# Mutating a minibinder against a Pseudovibrio metallophosphoesterase

The target is a metallophosphoesterase from Pseudovibrio, possibly a single domain of the full protein.

Target sequence: MTRLPMYFFSSDHHFGHERIIELCNRPFKDRAHQTEQLIKRWNAVVGPDDHVFVLGDFAHRATEGEARAAFDALNGTKSLVVGNHDGDAVKALPWQSHDPKAPELAVTEMLRFSHEAQEYFMCHYAWRTWPNDNKGTIHLFGHSHGTLPDLGRSCDVGVDRWDFTPVSTHQLMARFQSVPPHG

The binder is a 69-residue miniprotein with three helices.

Starting sequence: MAKSKRISLADVNIDDLSDKELVQIFRALMKEIGPKRLARIMDREFRKGNSAEETFKKFAKKGYDVEIR

The predicted pose of the binder on its target:
């Protein structure tokens, strides 16, 4: 009997982007080593029946083949919250909605998600206030590459903040259980 | 076909928007402004400590209006 499906968040992988390693002081030798490590760490926690919300900037400077190969090597179904580097080739990858009744959510600019009585609000960009923040909704973002602190129940889910590993709903609930709702 | 409606970004209360409306507003802003400039404005408003409503007012002051269906 397999475990129940889990939900994860990640962001800002920058598959194919050599310079990001220097810009963000990533502990990788080159873009090939980065690709190997990002896939390894994702697959270490994400199983084939899980879903990952990718909060943007999945690939940059990658060929279509490189981006697709990385996408196909990552376990689970994946949806995209669009970031500023996500061009047509990235958007055309086979993203899947977490909700089969709402296939349009496979690629979107913002996303609200509920799981186990916890609400999440996702955008590539950080917001200082967000929908239902006073009711305990957790805001997740990327883009900042780990340079922004948590403000209330919000955090950067990018790989630079989380040891290059997707973060689960359970980890986020634990992180914020003692943090009061905004406002 | 339903007519689009114009939303005044100066008067938005973010808790009153549906998920569809919020997505359509941000999608329209991304299309009209472009992703690089949108990112700079969002970063600046965040660093200034501005609420979502104050950020939408900034877009309104720059002359952006949004049509949604």
């Amino acid at each position: 009997m397999t475990r129940l499906p889990m939900y994860f968040f990640s962001s800002d992988h920058h598959f194919g982007h050599e310079r990001i390693i220097e810009l963000c002081n990533r502990p990788f030798k080159d873009r090939a080593h980065q690709t190997e490590q990002l896939i390894k760490r994702w697959n270490a926690v994400v199983g084939p029946d899980d879903h990952v919300f990718v909060l943007g900037d999945f690939a940059h400077r990658a060929t279509e083949g490189e981006a697709r190969a990385a996408f196909d090597a990552l376990n689970g179904t994946k949806s995209l919250v669009v970031g500023n580097h996500d061009g047509d080739a990235v958007k055309a990858l086979p993203w899947q909605s977490h909700d089969p009744k709402a296939p349009e959510l496979a690629v979107t600019e913002m996303l609200r998600f509920s799981h186990e009585a916890q609400e999440y609000f996702m955008c590539h960009y950080a917001w200082r206030t967000w929908p239902n923040d006073n009711k305990g909704t957790i805001h997740l973002f990327g883009h900042s590459h780990g340079t922004l602190p948590d403000l209330g129940r919000s955090c950067d889910v990018g790989v630079d903040r989380w040891d290059f590993t997707p973060v689960s709903t359970h980890q986020l609930m634990a992180r914020f259980q003692s943090v009061p709702p905004h406002g | 076909m339903a007519k689009s409606k114009r939303i005044s970004l100066a008067d938005v209360n973010i808790d009153d928007l549906s998920d569809k409306e919020l997505v359509q507003i941000f999608r329209a802003l991304m299309k009209e402004i472009g992703p690089k400039r949108l990112a700079r404005i969002m970063d600046r408003e965040f660093r200034k400590g501005n609420s979502a409503e104050e950020t939408f007012k900034k877009f309104a002051k720059k002359g952006y209006d949004v049509e949604i269906r």

The target site consists mostly of loops, including Glu109, Met110 and the stretch from Tyr125 to Asn132, with Arg112 on a strand and His143 and Leu148 on another loop. All structures and outcomes here are model predictions, untested by experiment. Each variant is made from and compared with the baseline, the leading design at that point. Mutations are always in the binder.

## Variant 1

What does Leu17Phe + Asp19Ala + Met30Gln do to the starting design?

Result: Predicted affinity decreases sharply. On binder helix 1, Ala19 still touches target Arg112 but cannot keep aspartate's salt bridge, and Gln30 only grazes target Glu109, where methionine rested. Loop residue 17 stays peripheral. Binder Asp43 also loses its hydrogen bond to target His143. No single mutation can be blamed.

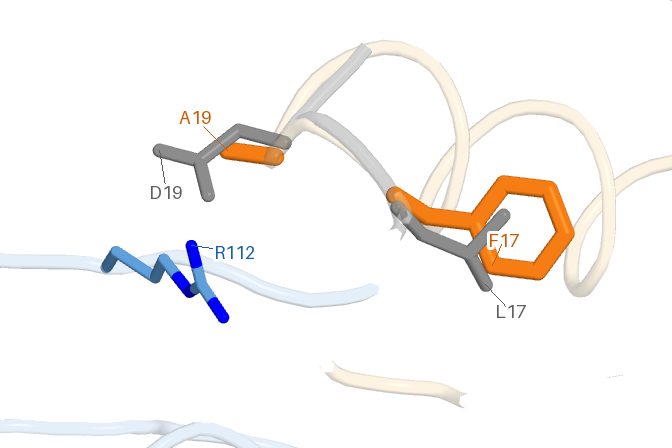
Asp19Ala and Leu17Phe near target Arg112, with old side chains in gray, new ones in orange and target residues in blue. These views use one predicted model apiece and draw its polar contacts as dashes; the text goes by what most predictions agree on, which may be fewer bonds.

## Variant 2

How does Leu17Ile fare in the loop before helix 1?

Result: It is predicted to be tolerated, and the baseline stays. Leucine only brushes target Arg112 and isoleucine has no consistent target contact, so there is probably little to lose.

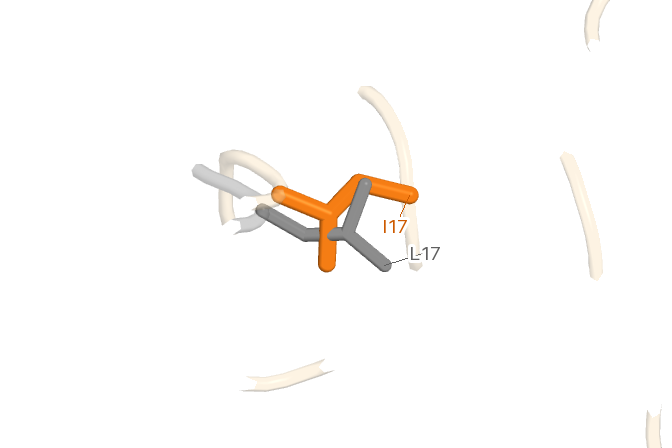
Leu17Ile, with no target residue close enough to draw.

## Variant 3

What follows from Ile14Lys + Leu22Glu + Ala52Thr?

Result: Predicted affinity is far lower, and the binder cannot be placed reliably. In the baseline, Ile14 lies against target Trp130 and Pro131, Leu22 against Met110 and Phe121, and Ala52 against Trp127. Adding charges at two hydrophobic contacts is a plausible cause, though the larger threonine may contribute.

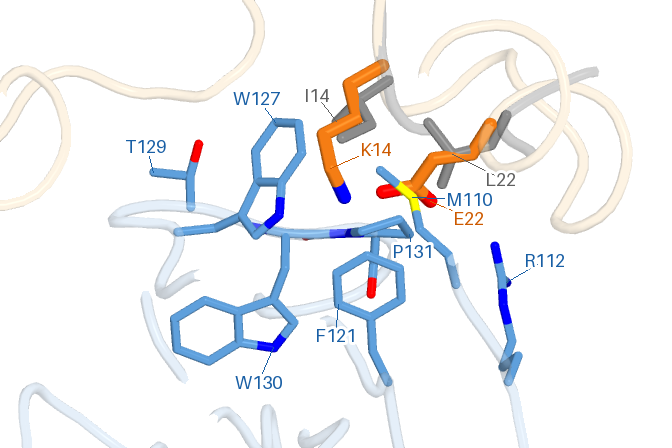
Leu22Glu and Ile14Lys, laid onto the earlier pose, near target Met110, Phe121, Trp130 and Pro131.

## Variant 4

What happens with Phe26Leu in helix 1?

Result: The mutation is predicted to be advantageous and enters the baseline. Phenylalanine contacts target Met110, Cys123, Tyr125 and Trp127. Leucine keeps Met110 and Trp127 and adds Glu109.

Target Tyr125 now meets binder Met30 and hydrogen-bonds to the backbone of binder Pro35. Binder Arg47 reaches target Leu148, while the bond from Asp43 to target His143 disappears. A smaller side chain that is still hydrophobic may let the helices settle more comfortably.

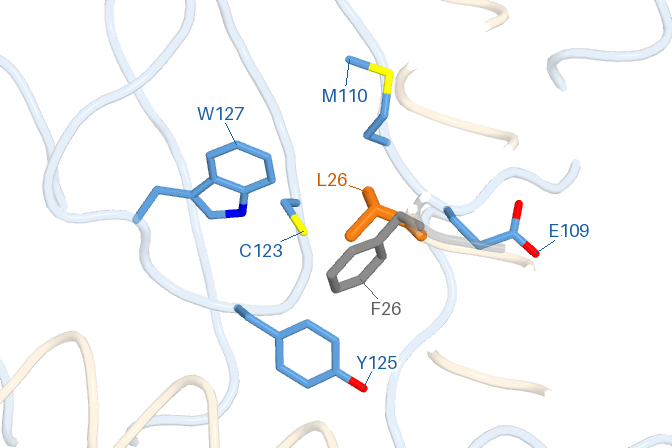
Phe26Leu among target Glu109, Met110, Cys123, Tyr125 and Trp127.

## Variant 5

What is the effect of Ala52Gly in helix 3?

Result: It is predicted to be severely damaging. Alanine sits against target Trp127 and makes a backbone hydrogen bond to target Thr129, whereas glycine only skims both. Losing the methyl group probably removes a snug contact, and glycine's flexibility may loosen the helix.

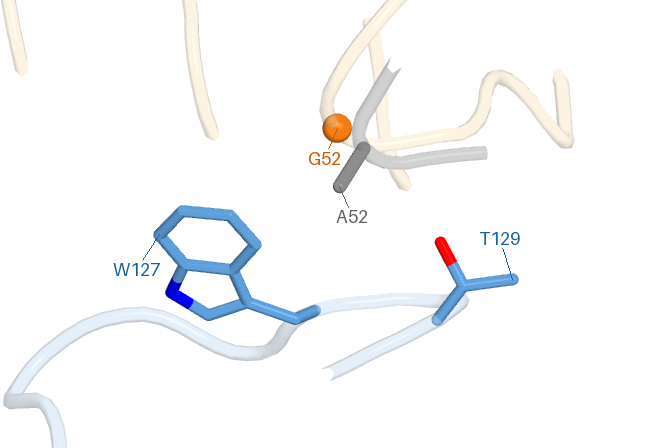
Ala52Gly beside target Trp127 and Thr129.

## Variant 6

How does the design respond to Arg27Gln in helix 1?

Result: Predicted affinity decreases steeply. Arginine lies along target Glu109 and forms a salt bridge with it, while the shorter, neutral glutamine makes no lasting target contact. Binder Met30 and Pro35 also lose their links to target Tyr125. This single mutation suggests that the charge pair helps anchor the helix.

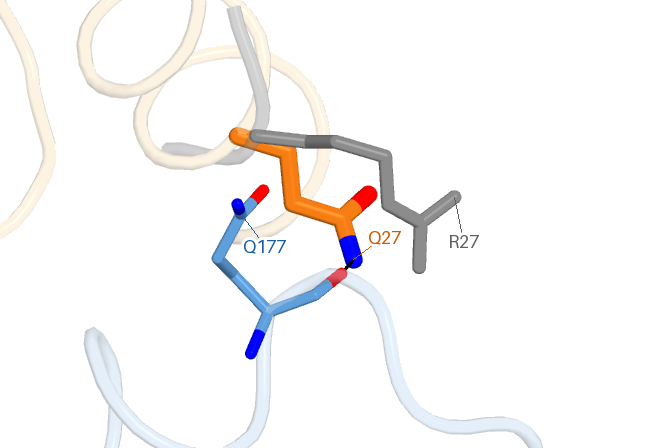
Arg27Gln, with the old binder laid onto the new pose and target Gln177 drawn.

## Variant 7

What comes of Lys36Arg + Phe46Trp + Gly49Lys?

Result: Predicted affinity is much lower, with no dependable binding arrangement. Binder Lys36 and Gly49 are marginal in the baseline, but Phe46 on helix 2 nestles among target Ala126, Trp127, Arg128, Leu148 and Leu151. Tryptophan may be too bulky there, or the loop may need glycine's flexibility.

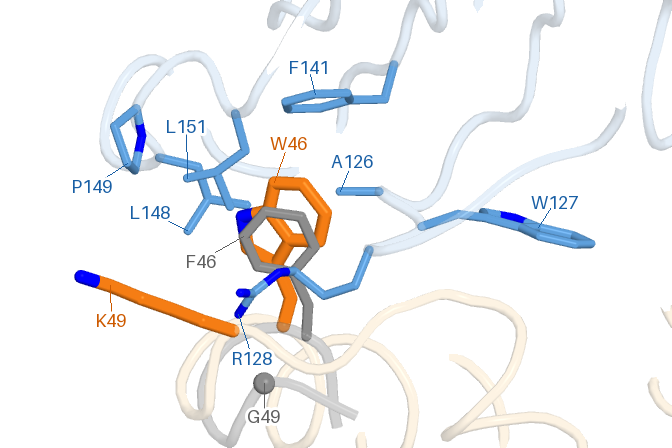
Phe46Trp and Gly49Lys, laid onto the earlier pose, near target Trp127, Arg128, Leu148 and Leu151.

## Variant 8

Where does Asn50Lys, between helices 2 and 3, leave the design?

Result: Predicted affinity is about the same, so the baseline stands. Both side chains merely brush target Arg128, which may be why the added positive charge matters little. Binder Pro35 loses its bond to target Tyr125 and Arg47 its contact with target Leu148, without evident cost.

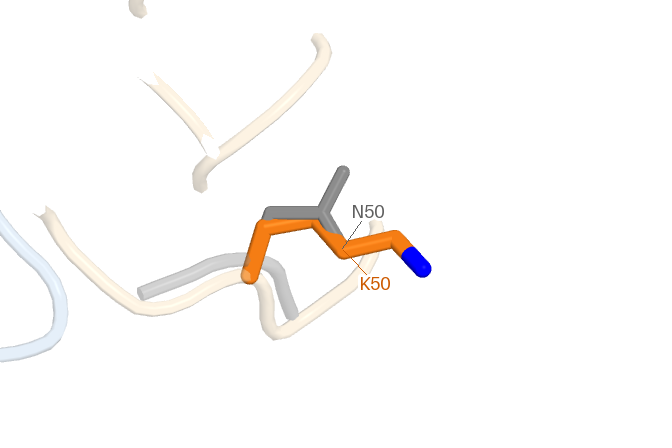
Asn50Lys, with no target residue near enough to show.

## Variant 9

What does Asp19Gln do in helix 1?

Result: The mutation is predicted to be tolerated but is not kept here. The salt bridge with target Arg112 gives way to hydrogen bonds with the backbone of target Met110 and Arg112, plus contact with Leu111. Glutamine's longer reach and amide group appear to compensate for the lost charge.

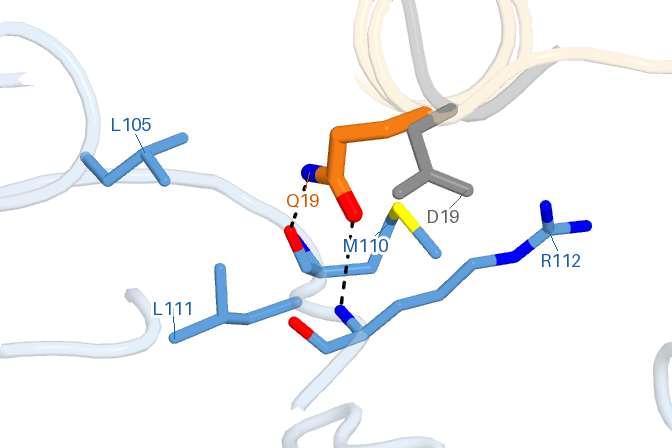
Asp19Gln near target Leu105, Met110, Leu111 and Arg112.

## Variant 10

How does Ile14Val + Ala39Val + Ser51Thr turn out?

Result: The combination is predicted to be highly damaging, and the binder's position becomes uncertain. In the baseline, Ala39 on helix 2 fits against target Asn84, Tyr125 and His143, where branched valine could cause crowding. Shortening Ile14 beside target Trp130 or enlarging Ser51 beside target Thr129 could also matter.

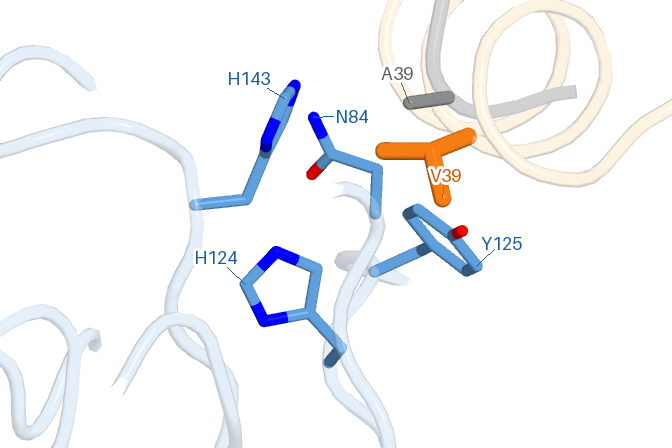
Ala39Val, laid onto the earlier pose, among target Asn84, His124, Tyr125 and His143.

## Variant 11

What difference does Met30Asn make in helix 1?

Result: Predicted affinity is essentially unchanged, and Met30 stays. Methionine rests on target Glu109 and Tyr125, while the shorter, polar asparagine hardly reaches them. Close packing here therefore seems dispensable.

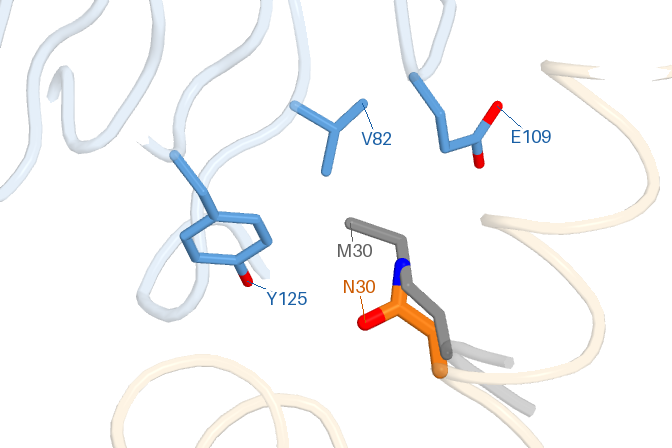
Met30Asn near target Val82, Glu109 and Tyr125.

## Variant 12

What happens with Ser51Lys + Glu53Met + Phe56Leu, in and just before helix 3?

Result: Predicted affinity decreases greatly, and no reliable complex emerges. In the baseline, Ser51 contacts target Thr129, Glu53 just grazes it, and Phe56 leans on target Trp127. A long lysine may not fit, or the aromatic contact may be missed, but the effects cannot be separated.

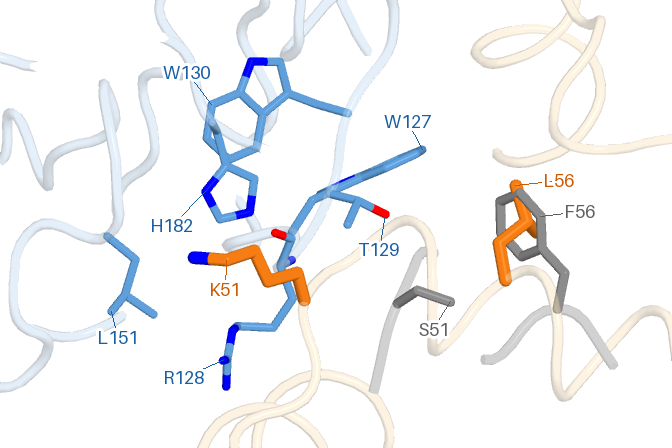
Ser51Lys and Phe56Leu, laid onto the earlier pose, near target Trp127, Arg128 and Thr129.

## Variant 13

What is the outcome of Leu22Trp + Leu38Tyr + Asp43Ile?

Result: The set is predicted to be very damaging and leaves the docking unresolved. Baseline Leu22 touches target Met110 and Leu38 touches target Tyr125, while Asp43 only skims target Leu148. Large aromatic rings might overfill the leucines' spaces, though isoleucine's loss of polarity could also play a part.

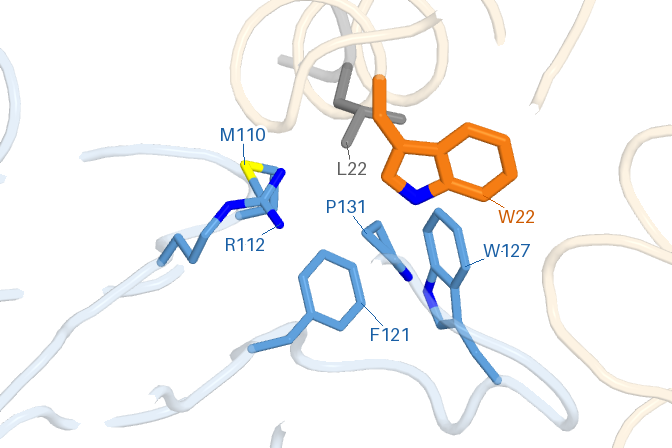
Leu22Trp, laid onto the earlier pose, near target Met110, Phe121 and Trp127.

## Variant 14

How does Asn50Gln compare with the baseline?

Result: It is predicted to be tolerated, with no clear gain, and Asn50 remains. Like asparagine and lysine, glutamine makes only glancing contact with target Arg128, consistent with a permissive position at the rim.

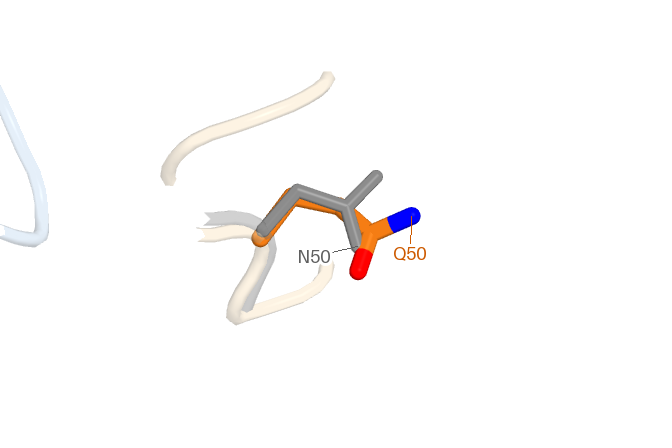
Asn50Gln, with no target residue within drawing range.

## Variant 15

What does Ala39Glu + Met42Leu + Phe46Leu do along helix 2?

Result: Predicted affinity is markedly lower, and the modelled placement is untrustworthy. Glutamate puts bulk and charge where alanine meets target Asn84, Tyr125 and His143. The leucines replace Met42, which spans target Tyr125 and Trp127, and the ring of Phe46. Any of these could spoil the fit.

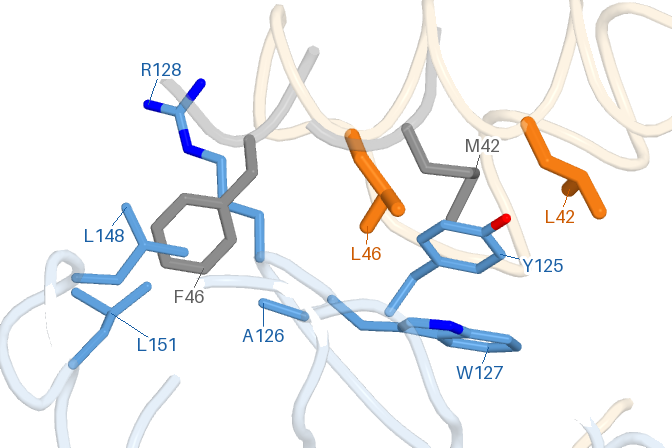
Phe46Leu and Met42Leu near target Tyr125, Trp127, Leu148 and Leu151.

## Variant 16

What results from Asp19Gln + Phe46Tyr + Arg47Ala?

Result: Predicted affinity increases, and all three mutations join the baseline. Gln19 again trades its predecessor's salt bridge for hydrogen bonds to the target backbone. Tyr46 keeps phenylalanine's contacts with target Ala126, Trp127, Arg128 and Leu148, including the backbone bond to Arg128, but loses Leu151.

Ala47 gives up arginine's hydrogen bond to target Thr147 and its contact with Leu148. Binder Asp43 regains its bond to target His143, while Met30 and Pro35 lose their links to target Tyr125. Asp19Gln alone made little difference, so the helix 2 mutations probably contribute, although neither is tested singly.

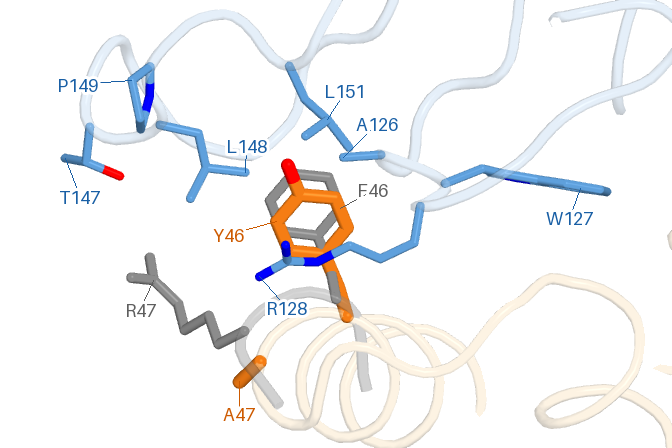
Phe46Tyr and Arg47Ala near target Trp127, Arg128, Thr147 and Leu148.

## Variant 17

How does Ile14Thr + Tyr46Phe + Ala52Val fare?

Result: Predicted affinity is lower, so the baseline holds. Thr14 loses isoleucine's contact with target Trp130 and only brushes Pro131. Val52 still meets target Trp127 but lacks the backbone bond to Thr129. Phe46 makes the same contacts as tyrosine, so the changes at 14 and 52 are the likelier causes.

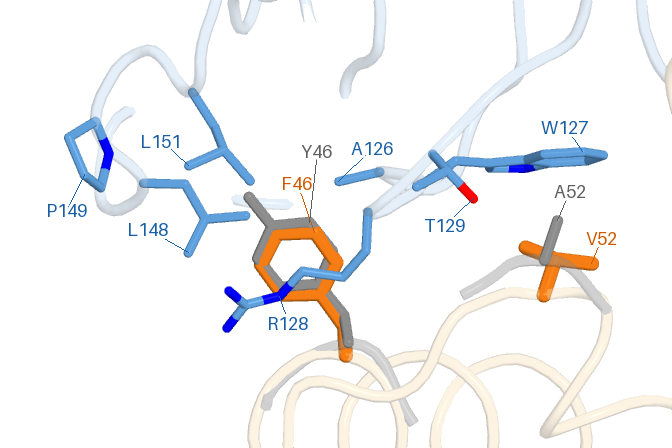
Tyr46Phe and Ala52Val near target Trp127, Arg128, Thr129 and Leu148.

## What the predictions favor against this target

The best design overall is variant 16, carrying Asp19Gln + Phe26Leu + Phe46Tyr + Arg47Ala. Its predicted affinity is higher than the starting design's, and its interface is modelled with confidence.

Final sequence: MAKSKRISLADVNIDDLSQKELVQILRALMKEIGPKRLARIMDREYAKGNSAEETFKKFAKKGYDVEIR

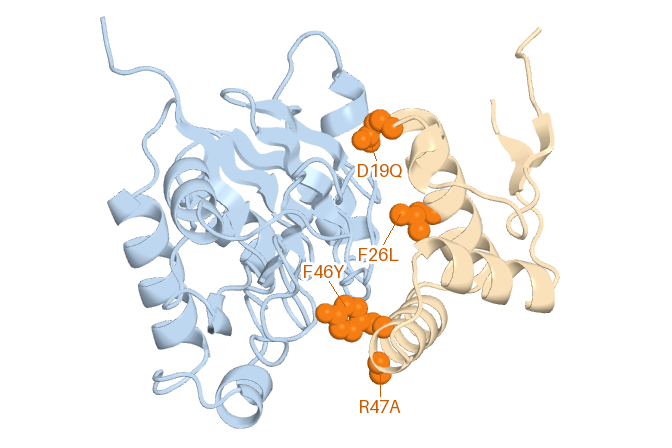
The final complex, with the target in pale blue, the binder in pale orange and the mutated side chains as orange spheres.

The predictions favor hydrophobic side chains of the right size around target Met110, Tyr125 and Trp127. Single mutations give the clearest guidance: leucine over phenylalanine at binder position 26, alanine over glycine at 52, and arginine over glutamine at 27, opposite target Glu109.

Binder position 46 accommodates phenylalanine or tyrosine beside target Trp127 and Leu148. Position 19 accepts aspartate paired with target Arg112 or glutamine bonded to the nearby backbone. Positions 17, 30 and 50 tolerate the single substitutions tried.

Evidence from combined mutations is less direct, but it favors keeping binder Ile14, Leu22, Met42 and Phe56 as hydrophobic contacts and keeping Ala39 and Ser51 small. The changes to avoid are removing the charge pair with target Glu109, stripping the methyl group from Ala52 and, more tentatively, adding charge or bulk at the closely packed positions.